# Mutating a nanobody against a Pseudomonas DUF2783 protein

The target is a DUF2783 domain-containing protein from Pseudomonas.

Target sequence: MPSEYSLSDVLDRMYQNQLSLEAALMELTLHVEAHGHADVGNNVRGALETIGENAGHIKQGLARLKKLP

Starting nanobody, numbered sequentially along the chain: QVQLQESGGGLVQAGGSLRLSCAASGRTFLILMEGWFRKAPGKEREFVAAINPVGRKIYYADSVKGRFAFSRDNAKNTVYLQMNSLKPEDTAVYYCVAARDHSIDYDDDDEYDYWGQGTQVTVSS

Structure prediction before any mutation:
Amino acid sequence: MPSEYSLSDVLDRMYQNQLSLEAALMELTLHVEAHGHADVGNNVRGALETIGENAGHIKQGLARLKKLP
Amino acid sequence: QVQLQESGGGLVQAGGSLRLSCAASGRTFLILMEGWFRKAPGKEREFVAAINPVGRKIYYADSVKGRFAFSRDNAKNTVYLQMNSLKPEDTAVYYCVAARDHSIDYDDDDEYDYWGQGTQVTVSS
């Protein structure tokens, strides 16, 4: 099956995993902030902003890969 | 799977106020961006407001800034749009929207994964 082993399909799955990990981290962040650990929460949010910026570049790169024959 | 349900629309006179609600259900932990768009007859769909919980940022369209306030109640998985100083040009169907990716262009409707059915807001002069 062509899409089963394609590079773009694998990278798309990795992008989807990244989104799920960010959601999980936000669940934990809200929990630790509710328990008085605001500094930990701020650090995680800062890391998620960097991950989000790179996700934009990854999304653009995936779009270009899907256009290649 | 995430479902969004709007409520709070209705008829109001110019200068009045309404508060729209959007309740999320299903796998709501997937949502990392939420917002509102509106569609008036004969016009293109228009960005209204968005909230990014990661960066604690709220965005507004210039046409509603200072009059509308967007907020979120995490305990209820519900977002609110408080609309004050309403004008006839605010008349539209308002859609609640959500996305998995917090890094999207917040004012681009193609970036949002989940859409509510819409609630009508009518502002009479």

Every structure described here, and every gain, loss or tie, is a computational estimate rather than a measurement.

## Variant 1: L32M

The nanobody's L32, in CDR1, rested against the target's E22, A23 and M26. Replacing it with methionine had an essentially neutral predicted effect, so the starting design remained the incumbent.

M32 kept contact with A23 and M26 but not with E22. Methionine is hydrophobic and close to leucine in size, which probably let it cover this helical patch about as well.

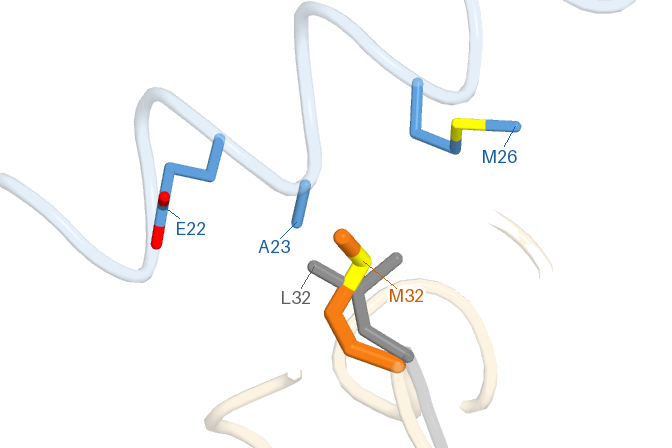
L32M beside the target's E22, A23 and M26, with the old side chain in gray, the new one in orange and target residues in blue. The close-ups each come from a single predicted structure, whose polar contacts are dashed; the text counts only contacts that most of the models share.

## Variant 2: P53L

In CDR2, P53 made a hydrogen bond through its backbone to the target's R45. The leucine variant ranked higher and became the incumbent.

L53 kept that bond and added no target contact of its own. The differences appeared in the nanobody's CDR3, where D101 gained a salt bridge to the target's K59 and S103 lost a hydrogen bond to the backbone of target G52. Proline restricts the backbone, so removing it may have let the loops settle differently, but the contacts do not clearly explain the gain.

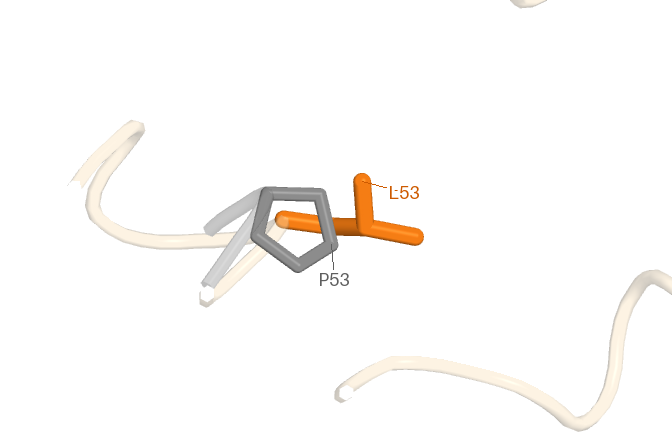
P53L, with no target residue near enough to be drawn.

## Variant 3: S103G

The CDR3 residue S103 now lay against the target's G52. Mutating it to glycine removed the side chain altogether. The predicted effect was strongly positive, and this variant took over as the incumbent.

G103 only grazed the target's G52, E53 and G56, but other nanobody residues made new contacts. D101 settled against target Y15 and A55 while giving up its salt bridge to K59, and V54 picked up contact with target R45. Glycines leave a flat stretch on the target's helix, and a glycine opposite them plausibly let the loop sit closer or adopt a backbone shape that serine disfavors.

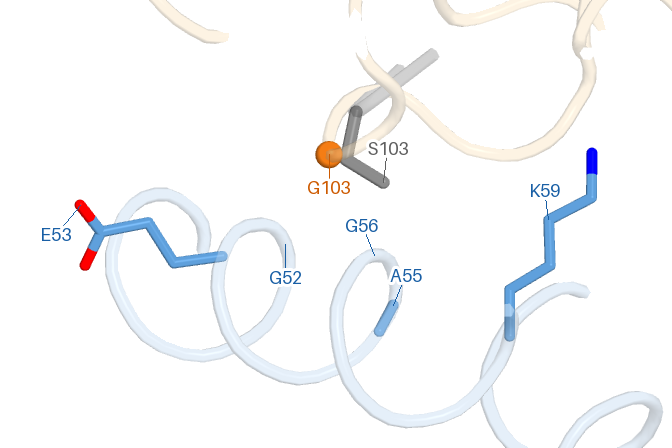
S103G near the target's G52, E53, A55, G56 and K59.

## Variant 4: G103R

Arginine put a long, positively charged side chain where G103 had only brushed the target's G52, E53 and G56. This variant ranked far lower than the incumbent, and the glycine stayed.

Taken alone, R103 looked productive. It formed a salt bridge with target E22, lay against G52 and A55, and hydrogen-bonded to K59 through its backbone. Elsewhere, despite some new contacts, the nanobody's V54 came away from target R45, R100 from L19, and D101 from A55. Making room for the side chain seems to have cost more than its own interactions returned.

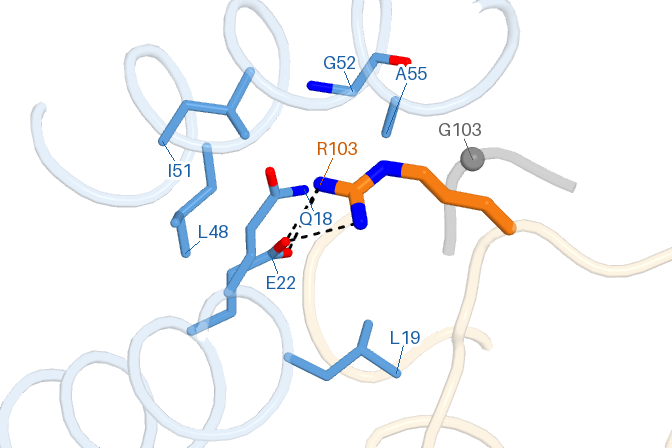
G103R among target residues including L19, E22, G52 and A55.

## Variant 5: L53R

The nanobody's L53, whose only link to the target was the backbone hydrogen bond to R45, was changed to arginine. The predicted effect was strongly negative, and the incumbent stood.

The backbone bond survived. However, the nanobody's L32 lost contact with target M26, V54 lost its packing against R45, and R100 lost its hydrogen bond to Q16. New contacts from L32 to A23 and from D101 to K59 did not make up for this. Such scattered changes suggest a shift in the whole modelled pose, more than a local objection to arginine.

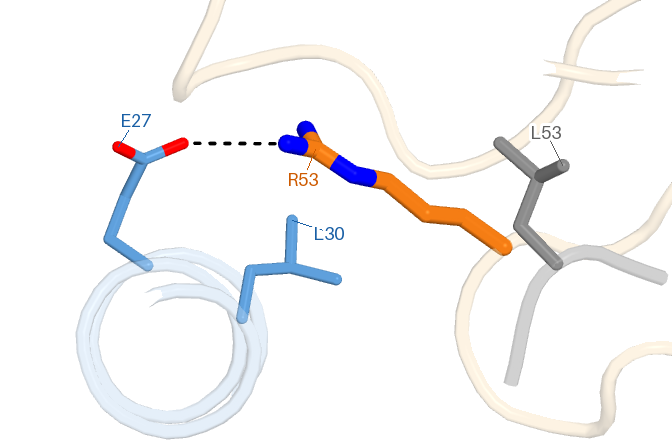
L53R with the target's E27 and L30.

## Variant 6: G103N

Asparagine offered a compact, uncharged polar group at G103, the CDR3 residue skimming the target's G52, E53 and G56. It ranked far below the incumbent and was dropped.

N103 touched target A55 and made a backbone hydrogen bond to K59. As with arginine at this position, the nanobody's V54, R100 and D101 separated from target R45, L19 and A55, respectively. The same damage from such a different side chain suggests that neither charge nor length was the main problem.

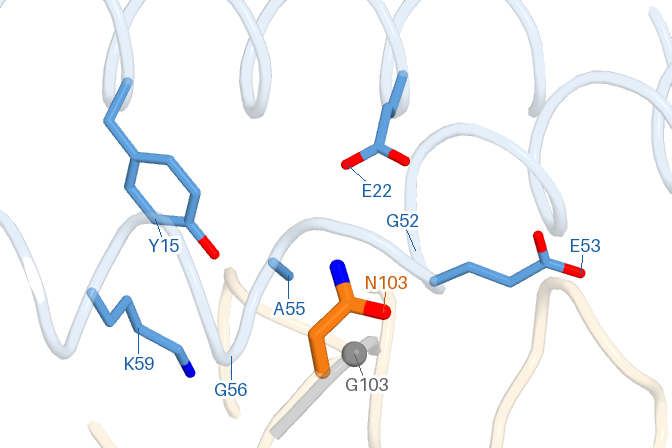
G103N with nearby target residues, including G52, A55, G56 and K59.

## Variant 7: I104Q

Next along CDR3, I104 made only glancing contact with the target's G56 and K59. Glutamine here had a negative predicted effect, so isoleucine was retained.

Q104 had no persistent contact with the target. The nanobody's D101 also lost its packing against target Y15, and E111 lost hydrogen bonds to K59 and Q60. The branched, hydrophobic isoleucine may have helped hold CDR3 in shape, a role that its light touch on the target would not reveal.

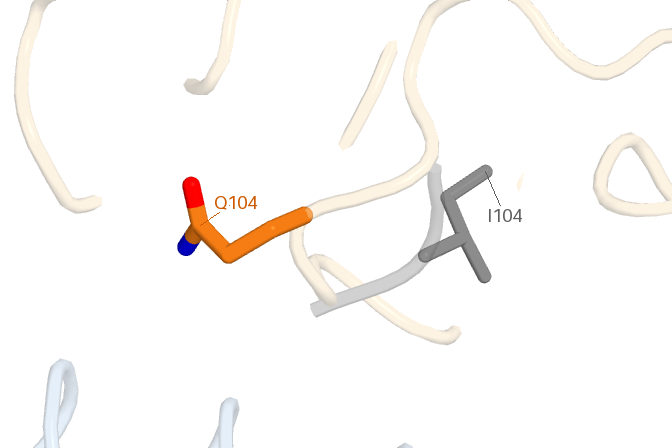
I104Q, with the old binder laid onto the new pose and no target residue close enough to show.

## Variant 8: G103Y

Tyrosine brought an aromatic ring to G103, which still only skirted the target's G52, E53 and G56. The variant ranked lower, leaving the incumbent in place.

Y103 spread across target Y15, L19, E22, G52 and A55, with a hydrogen bond to E22 and a backbone bond to K59. Yet the nanobody again lost the contacts of V54 with R45, R100 with L19, and D101 with A55. The ring's broad coverage may explain why the penalty was milder than for arginine or asparagine. Still, every side chain tried here fared worse than having none.

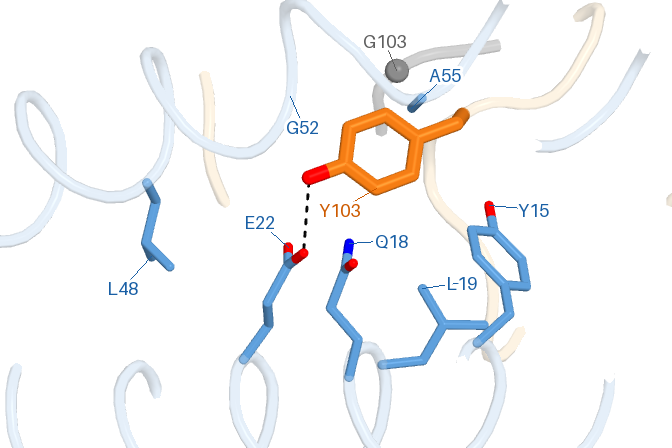
G103Y amid target residues including Y15, L19, E22, G52 and A55.

## Variant 9: H102I

H102 in CDR3 hydrogen-bonded to the target's E22 and to the backbone of L48, and it leaned on G52. With isoleucine in its place, the predicted effect was negative, and the mutation was not kept.

I102 retained only the contact with G52, and the nanobody's E111 lost its backbone hydrogen bond to target K59. Isoleucine can fill space, but its side chain cannot hydrogen-bond. The site probably needed the polar ring nitrogens of histidine to satisfy the target groups around it.

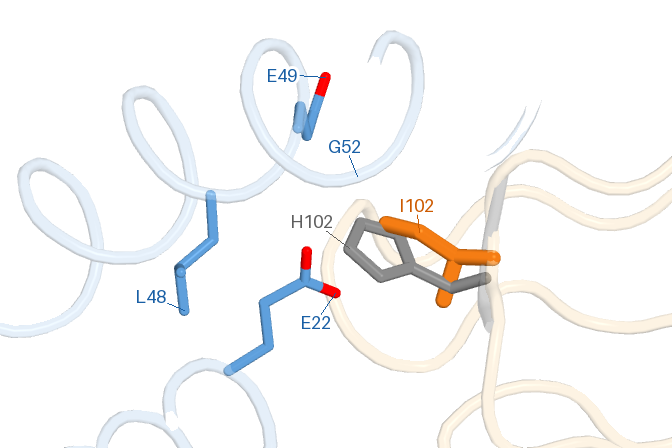
H102I beside the target's E22, L48, E49 and G52.

## Variant 10: L32V

In the incumbent, the nanobody's L32 sat against the target's E22 and M26. Shortening it to valine produced a variant that ranked much lower and was discarded.

V32 lost E22 and scarcely reached M26. Since the longer methionine had been tolerated in the starting design, reach is the likely requirement. Valine is hydrophobic too, but it branches close to the backbone and apparently could not span the gap.

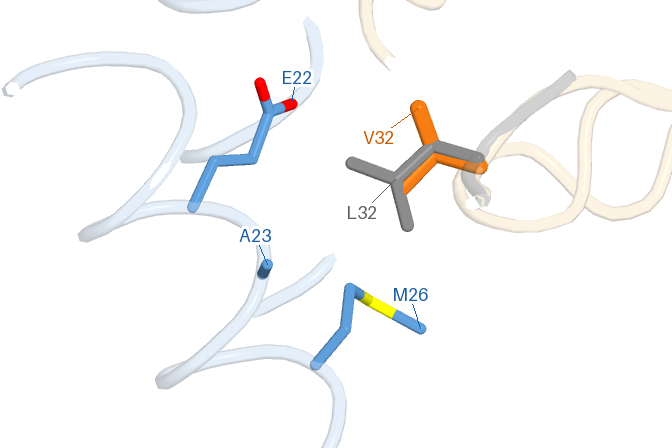
L32V facing the target's E22, A23 and M26.

## Variant 11: R56K

R56 in CDR2 formed a salt bridge with the target's E33 and lay alongside target R45, despite their like charges. Swapping in lysine left the ranking about level, and the incumbent kept its arginine.

K56 stayed against R45 but lost the bridge to E33. That bridge may have contributed little, as is common for ion pairs exposed to water. A long, basic side chain of either kind seemed adequate.

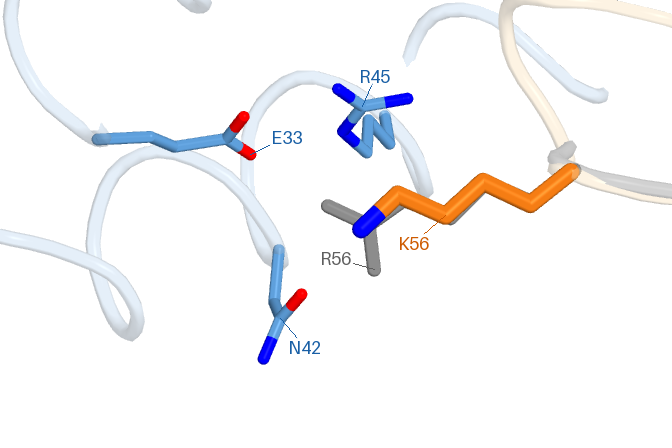
R56K with the target's E33, N42 and R45.

## Variant 12: G55T

The nanobody's G55, also in CDR2, had no lasting contact with the target. The predicted effect of threonine was positive, making this variant the new incumbent.

T55 rested against target E49, and the nanobody's F29 gained contact with target A23. A small side chain apparently filled unused space, and its branching may also have steadied the loop. Unlike position 103, this glycine seems to have had room beside it.

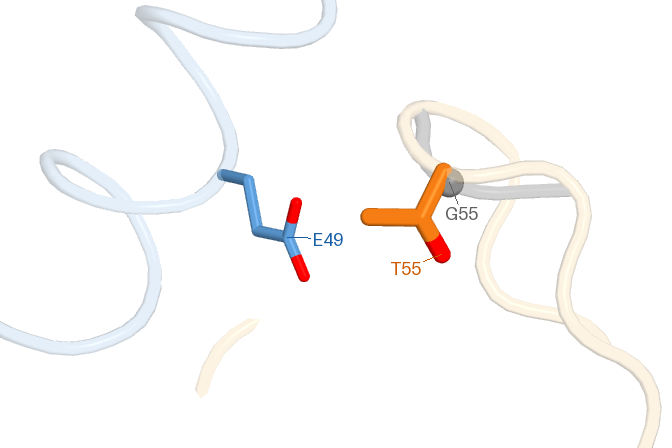
G55T next to the target's E49.

## Variant 13: L53R

Arginine was tried again at nanobody position 53, now with T55 present, where leucine still made just the backbone hydrogen bond to target R45. This time the predicted effect was about neutral, and L53 stayed.

R53 kept the bond, with none of the wider rearrangement seen before. The two backgrounds differed only at position 55, so threonine may have made the pose harder to disturb. The earlier penalty evidently depended on context, although arginine offered no advantage in either setting.

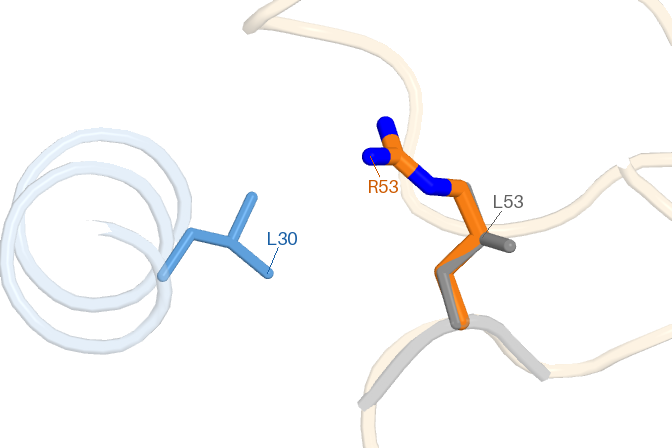
L53R near the target's L30.

## Variant 14: E111Q

E111 in CDR3 made a salt bridge and a backbone hydrogen bond with the target's K59, and also hydrogen-bonded to Q60. Glutamine, similar in shape but uncharged, ranked about the same, so the incumbent was unchanged.

Q111 simply lay against K59. The nanobody's I104 gained contact with K59 and D105 took up a hydrogen bond to Q60, while F29 slipped off target A23. The neighbors may have compensated, leaving the charge at position 111 dispensable.

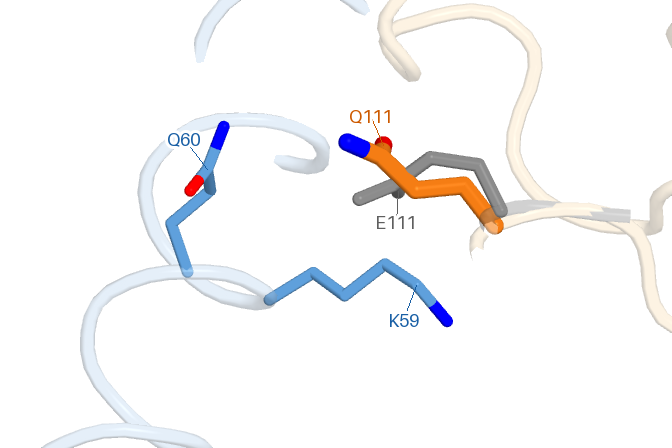
E111Q with the target's K59 and Q60.

## Variant 15: V54I

The CDR2 residue V54 nestled among the target's M26, R45 and L48, with a backbone hydrogen bond to R45. Isoleucine, larger by a single carbon, ranked lower and was not carried forward.

I54 kept all of those contacts, but a salt bridge between the nanobody's K57 and target E49 disappeared. The extra bulk may have nudged the loop out of a site that valine already filled, though the local contacts give little explanation.

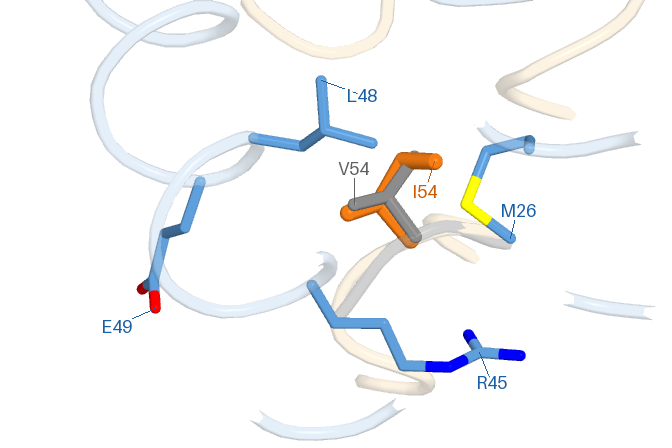
V54I among the target's M26, R45, L48 and E49.

## Variant 16: D101M

D101 in CDR3 hydrogen-bonded to the target's Y15 and fitted against Y15, L19 and A55. Methionine had a strongly negative predicted effect, and the incumbent held.

M101 touched L19, A55 and K59 but lost Y15 entirely. The nanobody's H102 gained contact with target E49 but lost its hydrogen bond to E22, E111 lost its backbone bond to K59, and K57 lost its bridge to E49. Despite its largely hydrophobic surroundings, the short aspartate probably served as a polar anchor that also positioned its neighbors.

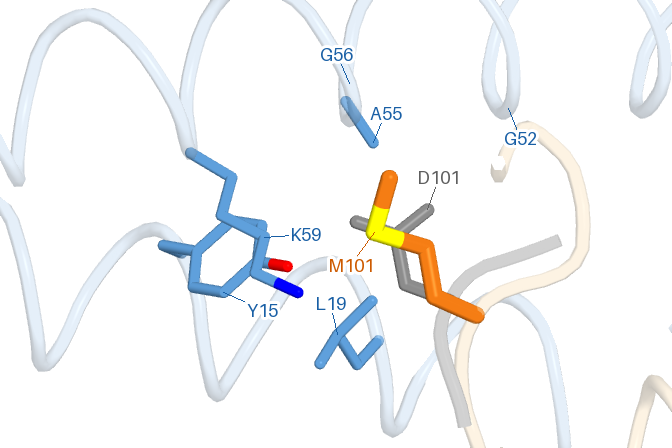
D101M with target residues including Y15, L19, A55 and K59.

## The resulting design: P53L+G55T+S103G

The best design overall was variant 12, which ranked far higher than the starting nanobody and had a confidently predicted interface.

Its sequence: QVQLQESGGGLVQAGGSLRLSCAASGRTFLILMEGWFRKAPGKEREFVAAINLVTRKIYYADSVKGRFAFSRDNAKNTVYLQMNSLKPEDTAVYYCVAARDHGIDYDDDDEYDYWGQGTQVTVSS

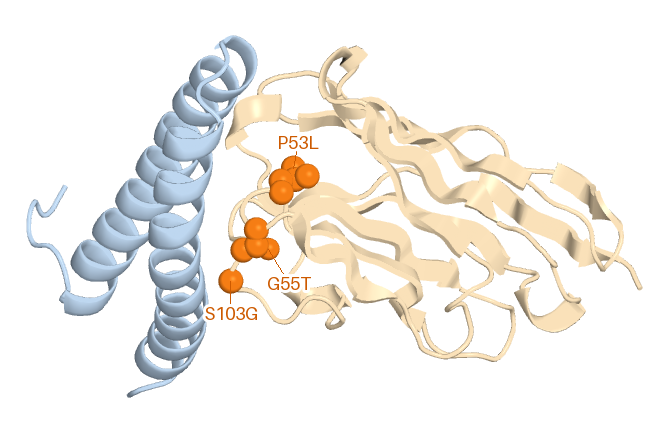
The whole final complex, with the target in pale blue, the nanobody in pale orange and the side chains that differ from the start as orange spheres.

## What this target wants from a binder

The predictions favored a CDR3 lying close against the target's helices, with glycine at binder position 103 opposite target G52 and G56. Beside it, they favored a short polar D101 bonded to target Y15, a hydrogen-bonding H102 reaching E22 and the L48 backbone, and isoleucine over glutamine at 104. The binder's R100 engaged target Q16, L19 and S20, and its F29 covered A23 and E27, but neither was mutated.

Around the target's M26, the preference was for hydrophobic side chains of the right size: leucine or methionine at binder position 32, and valine at 54. Leucine beat proline at 53, where the contact with target R45 ran through the backbone, and threonine beat glycine at 55, beside target E49. The salt bridges made by the binder's R56 and E111 could each be given up with little predicted change.

The changes to avoid, by these estimates, were adding a side chain at 103, shortening 32, enlarging 54, and making 101 or 102 hydrophobic. Arginine at 53 was neutral at best. Above all, the predictions favored residues that let the rest of the interface stay seated, even over those that made more contacts of their own.